A tryptophan on a strand of the target, an SsgA family sporulation/cell division regulator from Streptomycetaceae, offers its broad ring to a nanobody binder.

Target: MTTTFPQNLIDLTDGDNSVSVRALGPHPTEPGCFDAEIVVRTSFVTGRLWLFLSPRRLAEWRTTLDALAAGHDTTWMEPDSGPSFGIRLWGERECPEVVIEDESLSMVTVTVPIGLEADWLDEQRRLLQAFTETHGTGHG

Starting nanobody: QVQLVETGGGLVQPGGSLRLSCTASGFTVSSAVMTWYRQAPGKQRELVAVINSRDGSTNYTDSVRGRFTISRDNTKNMVYLQMNSLKPEDTAVYYCNVIGGSSWGQGTQVTVSS

This is the structural model for those sequences.
């Protein structure tokens, strides 16, 4: 199969609100890495935030999905330079919330409530598996 | 071989201006998200400005917004940082890179003092 970009790594949606992470193409200087973006779409806000995807960050996302399956709130891409991506399983609206922080430039935080279906974790695991199989990163 | 060469730094009075230049080789600036970072003594390197590859849109850390401008010249494979209204707090070594890149130049020293 040929590689097609953009390709979703994360796709969280309830039909009204969505947060996705998609790879835009191979990174121009770092082998095995990708240019990517976080995309927020709601009826009120649309936003995009650049993201660097490395083999390490992909492995950390797998670990994050395991922690979510165990019932823990998580933050992917721990605070350093760059964005962070948090998931609260039981947010203020008593539904899952995705928390995105731009901790490098704007310092803006966006919290998106999303009424996720029961099988949402399995879908995210499927997306990660498909991504790693397409790009040969599942062994790293 | 990926290389970044930064020039244009120097000593300047508060309120002054400098223009930094970055010459990139081993990759094409027009296809990359290009950045400027700075590192003050005793501090971590911080992102200052970014210019997006697709639409040329720019963004800045709050402390420099309105004073600094990132730009690029795709025909020369160069990136620039125009720094106006300089403050002592801008004193640092400035580096350019592709965002996420692991190859670094030597940087260029900017010193703002009266």
């Amino acid at each position: 199969m040929t590689t097609t970009f953009p390709q979703n790594l994360i796709d969280l949606t309830d039909g009204d609100n969505s947060v996705s992470v998609r790879a835009l193409g191979p990174h121009p200087t770092e082998p095995g890495c990708f240019d990517a973006e976080i995309v927020v779409r709601t009826s009120f806000v649309t936003g995009r935030l650049w993201l660097f995807l490395s083999p390490r960050r992909l492995a950390e996302w797998r670990t994050t999905l395991d922690a979510l399956a165990a019932g823990h709130d998580t933050t992917w891409m721990e605070p350093d330079s760059g964005p962070s991506f948090g998931i609260r399983l039981w947010g203020e609206r008593e539904c899952p919330e995705v928390v995105i922080e731009d901790e490098s430039l704007s310092m803006v935080t966006v919290t998106v409530p999303i009424g996720l279906e029961a099988d949402w974790l399995d879908e995210q695991r499927r997306l990660l598996q498909a991504f790693t199989e397409t790009h040969g990163t599942g062994h790293g | 071989q990926v290389q970044l060469v930064e020039t244009g730094g120097g000593l300047v009075q508060p309120g002054g201006s400098l223009r930094l230049s970055c010459t990139a080789s081993g990759f094409t600036v027009s296809s990359a998200v290009m950045t400027w970072y700075r590192q003050a003594p005793g501090k971590q390197r911080e992102l200052v400005a970014v210019i997006n590859s697709r639409d040329g849109s720019t963004n800045y850390t709050d402390s420099v917004r309105g004073r600094f401008t990132i730009s690029r010249d795709n025909t020369k494979n160069m990136v620039y940082l125009q720094m106006n209204s300089l403050k002592p707090e801008d004193t640092a070594v400035y580096y350019c890179n592709v965002i996420g890149g692991s190859s670094w130049g030597q940087g260029t020293q900017v010193t703002v003092s009266s």

Every structure and change in binding described here comes from computation rather than measurement. Nanobody residues are numbered sequentially along the chain.

At the start, the target's Trp50 meets the binder's Val33 (CDR1) and Ile99 (CDR3). CDR3 also runs along the target's loop from His27 to Glu30, while the binder's Leu47 and Asn59 rest on target Leu105. The starting nanobody serves as the current lead until a variant beats it.

If Ile99→Val + Ser102→Asp goes ahead, the current lead is predicted to remain the better binder. Ile99 packs against target Trp50 and hydrogen-bonds through its backbone to His27, while Ser102 hydrogen-bonds to target Glu30. The variant cannot be placed reliably. Valine has less reach, and aspartate may repel Glu30.

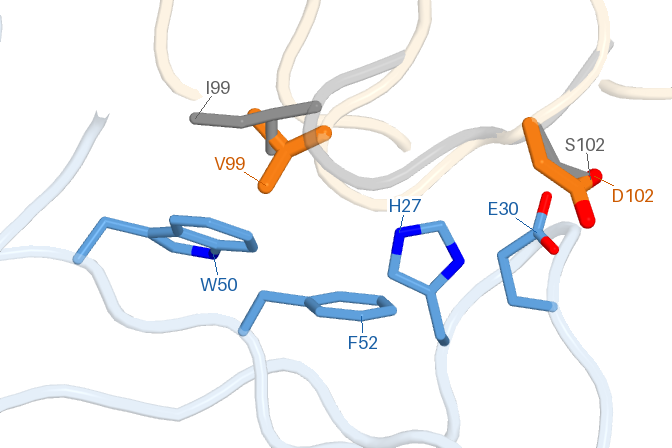
Ile99→Val + Ser102→Asp laid onto the earlier pose, with old side chains gray, new ones orange, and target His27, Glu30, Trp50 and Phe52 blue. Throughout, dashed lines are the polar contacts of just the one model drawn; some don't hold up in repeat predictions, and the text doesn't count them.

Put simply, Val33→Gly + Ser102→Arg is expected to make the binder stick less tightly, and no dependable pose emerges. Glycine removes the side chain that touches target Trp50. Arginine could in principle pair with target Glu30, but the combination shows no benefit.

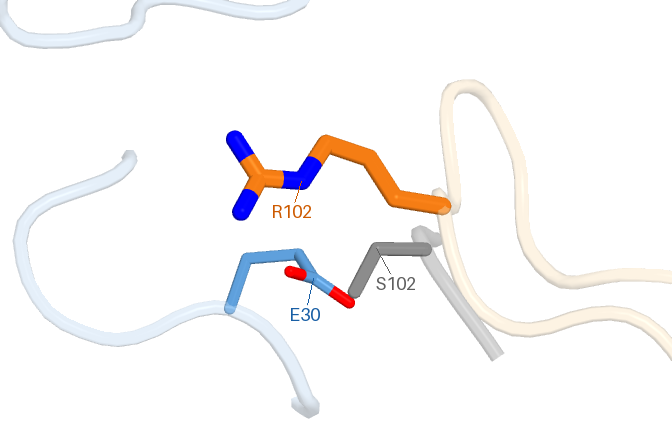
Ser102→Arg overlaid on the earlier pose beside target Glu30.

The complex bearing Ile99→Asn is likely looser than the current lead's, and its geometry is uncertain. This lone swap puts a polar amide where hydrocarbon lay against target Trp50, suggesting that the spot prefers a hydrophobic side chain.

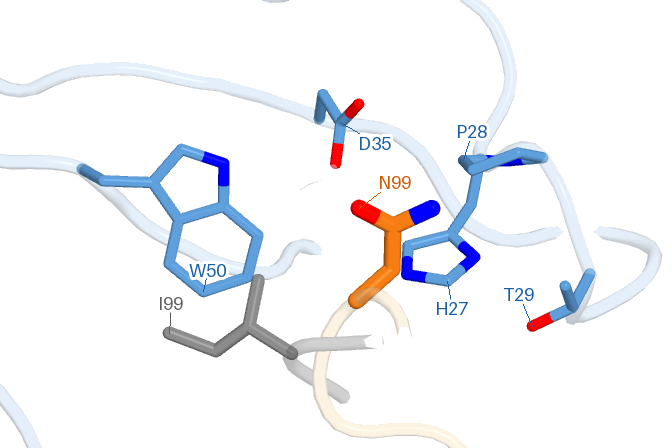
Ile99→Asn overlaid on the earlier pose near target His27 and Trp50.

Asn59→Pro + Gly101→Glu probably gives a worse binder, again without a trustworthy pose. Asn59 in CDR2 rests on target Leu105, and Gly101 in CDR3 only grazes the target's loop. Proline may distort the backbone, or glutamate may sit too near the target's acidic Glu30.

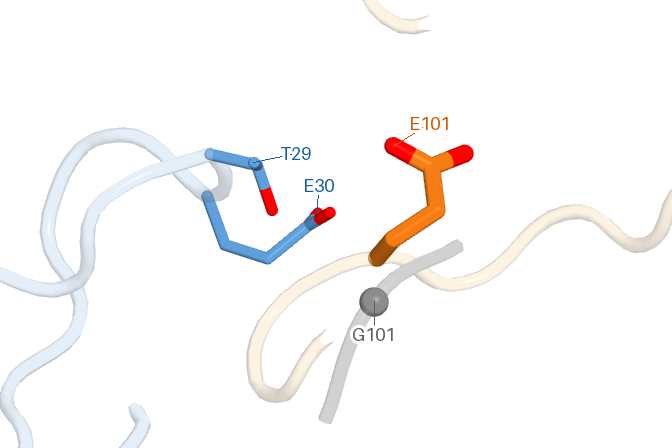
Gly101→Glu overlaid on the earlier pose beside target Thr29 and Glu30.

Next to the current lead, the Val33→Phe variant is predicted to bind far better. Valine reaches only target Trp50, whereas the phenyl ring also lies against Leu24, Asp35 and Glu37, apparently filling vacant space over the strands. The binder's Leu47 and Val50 now meet Trp50 too, and its Phe27 gains target Pro28. This variant becomes the current lead.

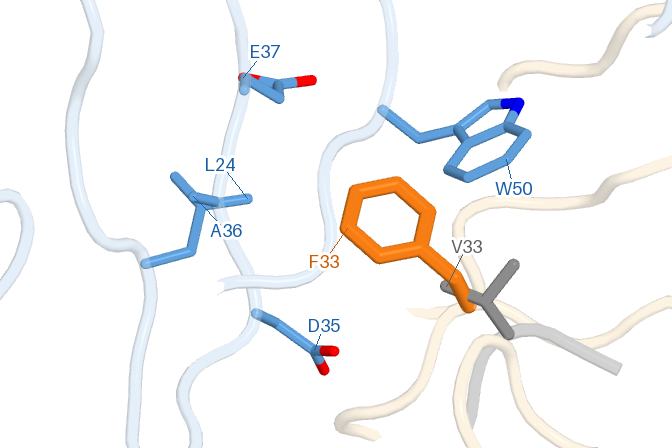
Val33→Phe among target Leu24, Asp35, Ala36, Glu37 and Trp50.

Gly100→Gln brings a predicted loss of affinity. The CDR3 glycine merely brushes target His27, Glu30 and Phe52, while glutamine packs against Trp50 and Phe52. However, binder Leu47 loses target Trp50 and binder Val50 loses Leu105, so the added bulk may shift the nanobody on the site.

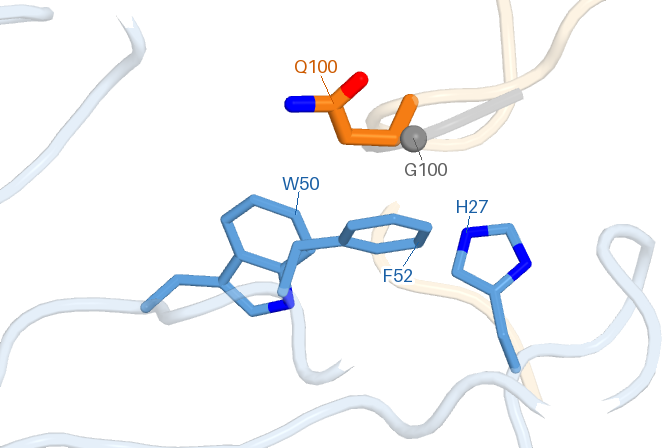
Gly100→Gln near target His27, Trp50 and Phe52.

If Ala32→Pro + Gly100→Ile is adopted, the current lead is expected to be much the better binder. Both original residues make only glancing contact, Ala32 with target Pro28 and Asp35, yet the variant has no credible pose. Either replacement could restrict the shape of its loop.

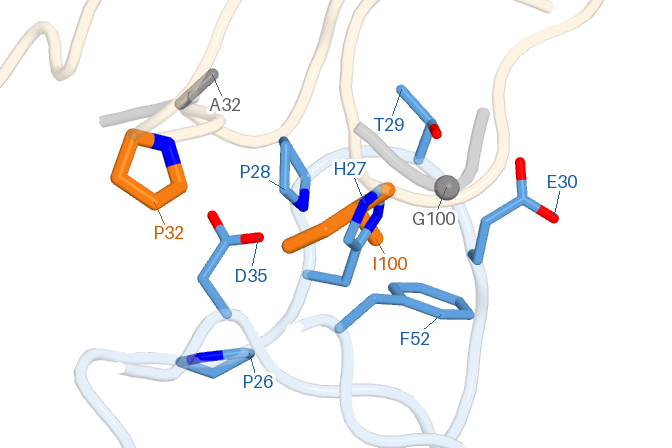
Ala32→Pro + Gly100→Ile overlaid on the earlier pose near target Pro28, Asp35 and Phe52.

In short, Ala32→Thr + Ser102→Ile makes the modelled binder stick far less tightly. Threonine gains packing on target Pro28 and a hydrogen bond to Asp35. Isoleucine keeps the backbone bond to target Glu30 but trades serine's side-chain bond for packing, and binder Val98 loses target Thr29. The missing hydroxyl may matter, though the contacts hardly explain so large a drop.

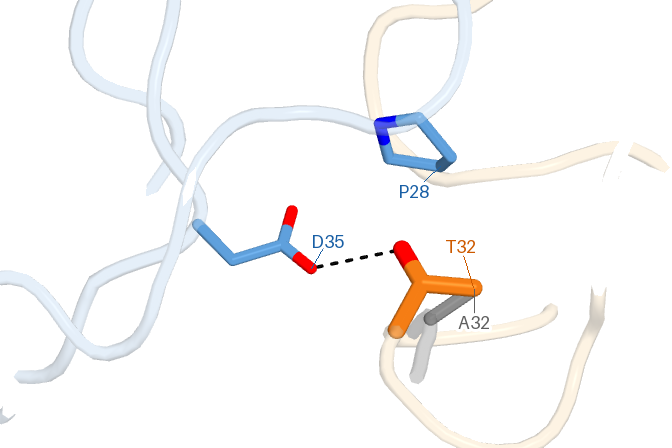
Ala32→Thr beside target Pro28 and Asp35.

The complex carrying Val98→Thr + Ile99→Leu is likely tighter than the current lead's. In CDR3, threonine keeps valine's packing on target His27 and Pro28, and its hydroxyl adds a hydrogen bond to Thr29. Leucine retains the contacts with target His27 and Trp50 and also reaches Leu51, perhaps because it branches farther from the backbone. Binder Asn52 picks up Trp50 as Leu47 lets it go. Neither swap can be credited alone, and both join Phe33 in the current lead.

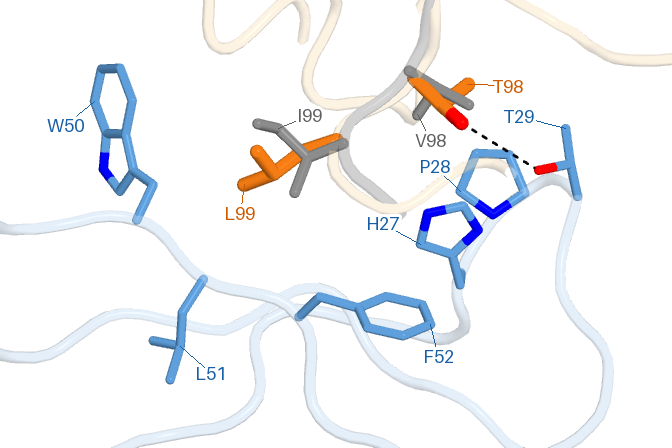
Val98→Thr + Ile99→Leu against target His27, Pro28, Thr29, Trp50 and Leu51.

Phe33→Ile + Ser57→Ala is probably a neutral change. Isoleucine gives up target Leu24 but still packs against Asp35 and Trp50, with a backbone hydrogen bond to Asp35. Alanine in CDR2 touches Trp50 as serine does, and binder Asp55 gains a salt bridge to target Arg48. An aromatic ring at 33 thus seems dispensable in this setting, but the current lead stays.

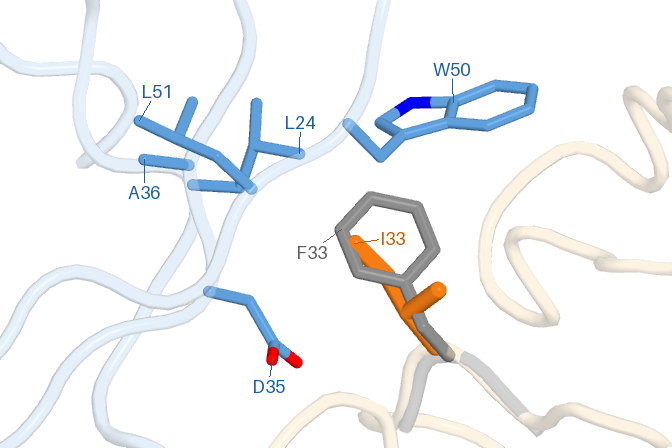
Phe33→Ile near target Leu24, Asp35 and Trp50.

Beside the current lead, the Phe27→Leu + Val50→Leu variant is computed to bind far worse. In CDR1, Phe27 covers target Pro28 and Thr29, while leucine keeps only Thr29. Binder Thr98 also loses its hydrogen bond to Thr29. The CDR2 leucine still meets target Trp50, and binder Asp55 pairs with Arg48, so a poorer fit on the target's loop is one plausible cause.

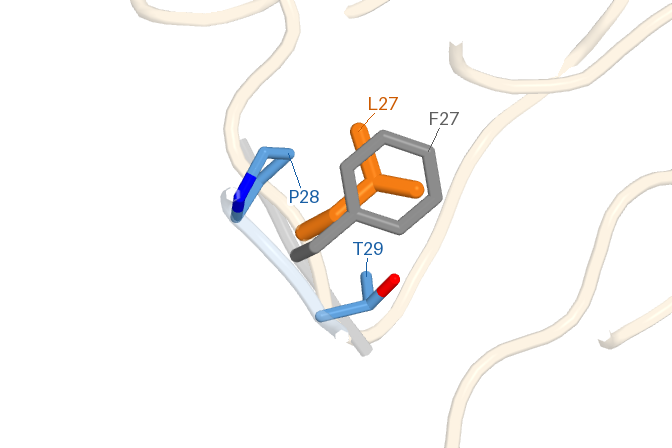
Phe27→Leu beside target Pro28 and Thr29.

For Phe33→Tyr + Ser102→His, the prediction is a large loss of affinity. The nanobody docks differently: tyrosine leaves the target's Trp50 patch for Ala69, Leu121 and Arg125, and histidine leaves Glu30 for Cys95 and Gly115. The original site may lack room for the added hydroxyl or the histidine ring.

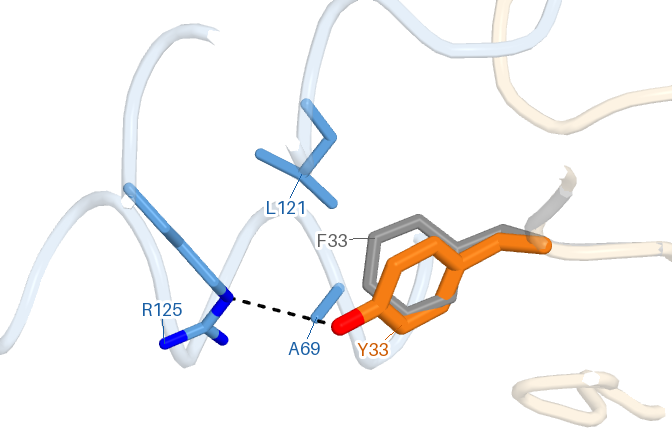
Phe33→Tyr near target Ala69, Leu121 and Arg125, with the old binder laid onto the new pose.

If Val50→Ile + Asn52→Asp goes ahead, the current lead is expected to be outperformed. Both CDR2 positions keep their packing on target Trp50, isoleucine with a little more hydrocarbon, and aspartate adds a salt bridge to target Arg48. Binder Asp55 pairs with Arg48 too, and Phe33 reaches target Ala36, although Thr98 loses its bond to Thr29. Complementary charge beside hydrophobic packing plausibly explains the gain, and the current lead takes both swaps.

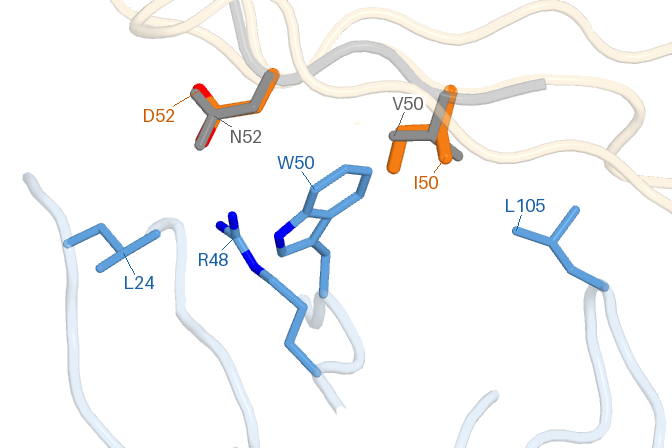
Val50→Ile + Asn52→Asp near target Arg48, Trp50 and Leu105.

Simply put, Phe27→Met + Leu99→Lys is predicted to loosen binding greatly, leaving no reliable pose. Methionine removes the flat ring from target Pro28 and Thr29, and lysine brings charge to a spot lined by target Trp50 and Leu51. Either could be responsible.

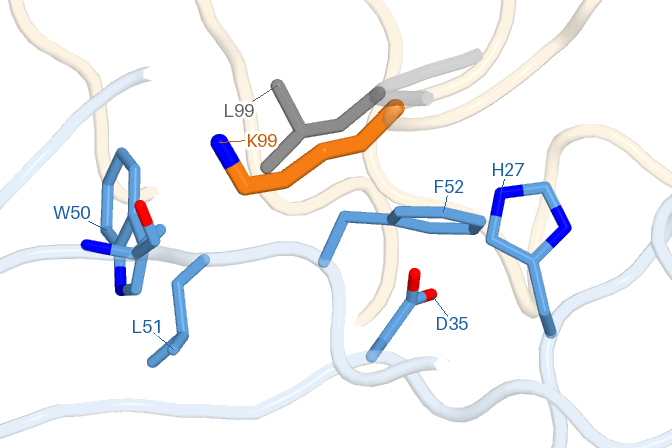
Leu99→Lys overlaid on the earlier pose near target His27, Trp50 and Leu51.

The complex with Gly101→Ala is likely looser than the current lead's. Glycine skims target His27, Thr29 and Glu30, whereas alanine skims only Glu30. Such faint contacts explain little, but CDR3 may need glycine's backbone freedom here.

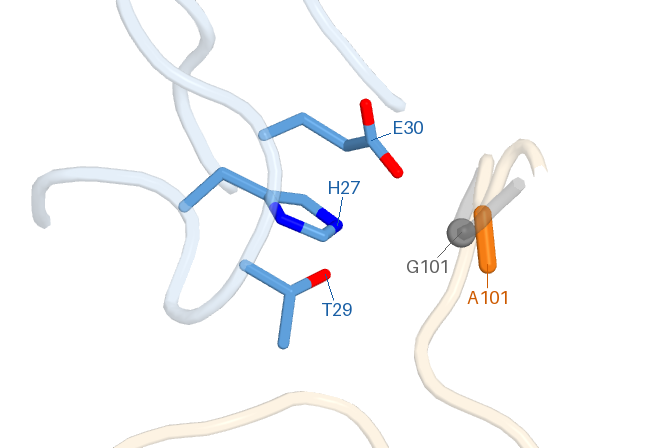
Gly101→Ala beside target His27, Thr29 and Glu30.

Phe33→Pro + Leu99→Tyr probably yields a worse binder. Proline keeps packing on target Asp35 and Trp50 but loses Leu24, Ala36 and the backbone hydrogen bond to Asp35. Tyrosine retains leucine's contacts, adding target Phe52 and a hydrogen bond to the Trp50 backbone. Binder Arg54 loses its salt bridge to Asp35, and these losses apparently outweigh the gains.

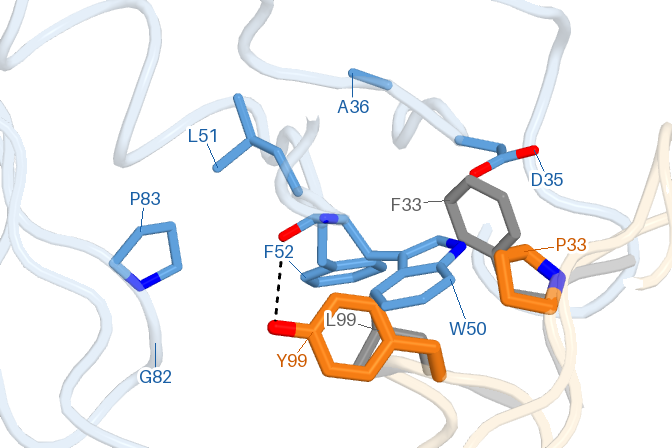
Phe33→Pro + Leu99→Tyr near target Asp35, Trp50, Leu51 and Phe52.

The best design overall carries Val33→Phe + Val50→Ile + Asn52→Asp + Val98→Thr + Ile99→Leu. It is predicted to bind far better than the start, with a confidently modelled interface.

Final nanobody: QVQLVETGGGLVQPGGSLRLSCTASGFTVSSAFMTWYRQAPGKQRELVAIIDSRDGSTNYTDSVRGRFTISRDNTKNMVYLQMNSLKPEDTAVYYCNTLGGSSWGQGTQVTVSS

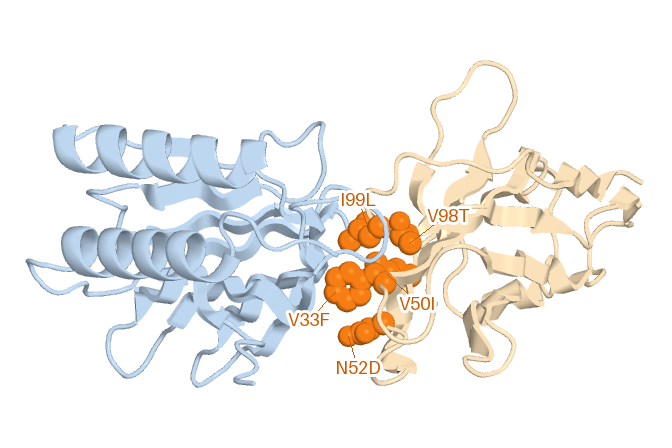
The whole final complex, with the target pale blue, the binder pale orange and the changed side chains as orange spheres.

The predictions favor a binder that surrounds target Trp50 with hydrophobic side chains at 33, 50 and 99. Phenylalanine at 33 has the clearest support, although isoleucine holds level alongside Ala57. Leucine at 99 and isoleucine at 50 each arrive in a successful pair. Around this core, the favored design sets Asp52 and Asp55 against target Arg48, Arg54 against target Asp35, and Leu47, Asn59 and Thr61 on target Leu105. Along the target's loop, it uses Phe27 on Pro28 and Thr29, Thr98 on His27 and Pro28, and the small hydroxyl side chain of Ser102 on Glu30.

The predictions argue against asparagine at binder position 99 and against replacing Gly100 or Gly101. Lysine at 99, glycine, proline or tyrosine at 33, and every replacement tried for Phe27, Ala32 or Ser102 also appear unfavorable, though only in paired swaps. Above all, they favor filling the space beside target Trp50 while keeping the binder's small, flexible CDR3 residues.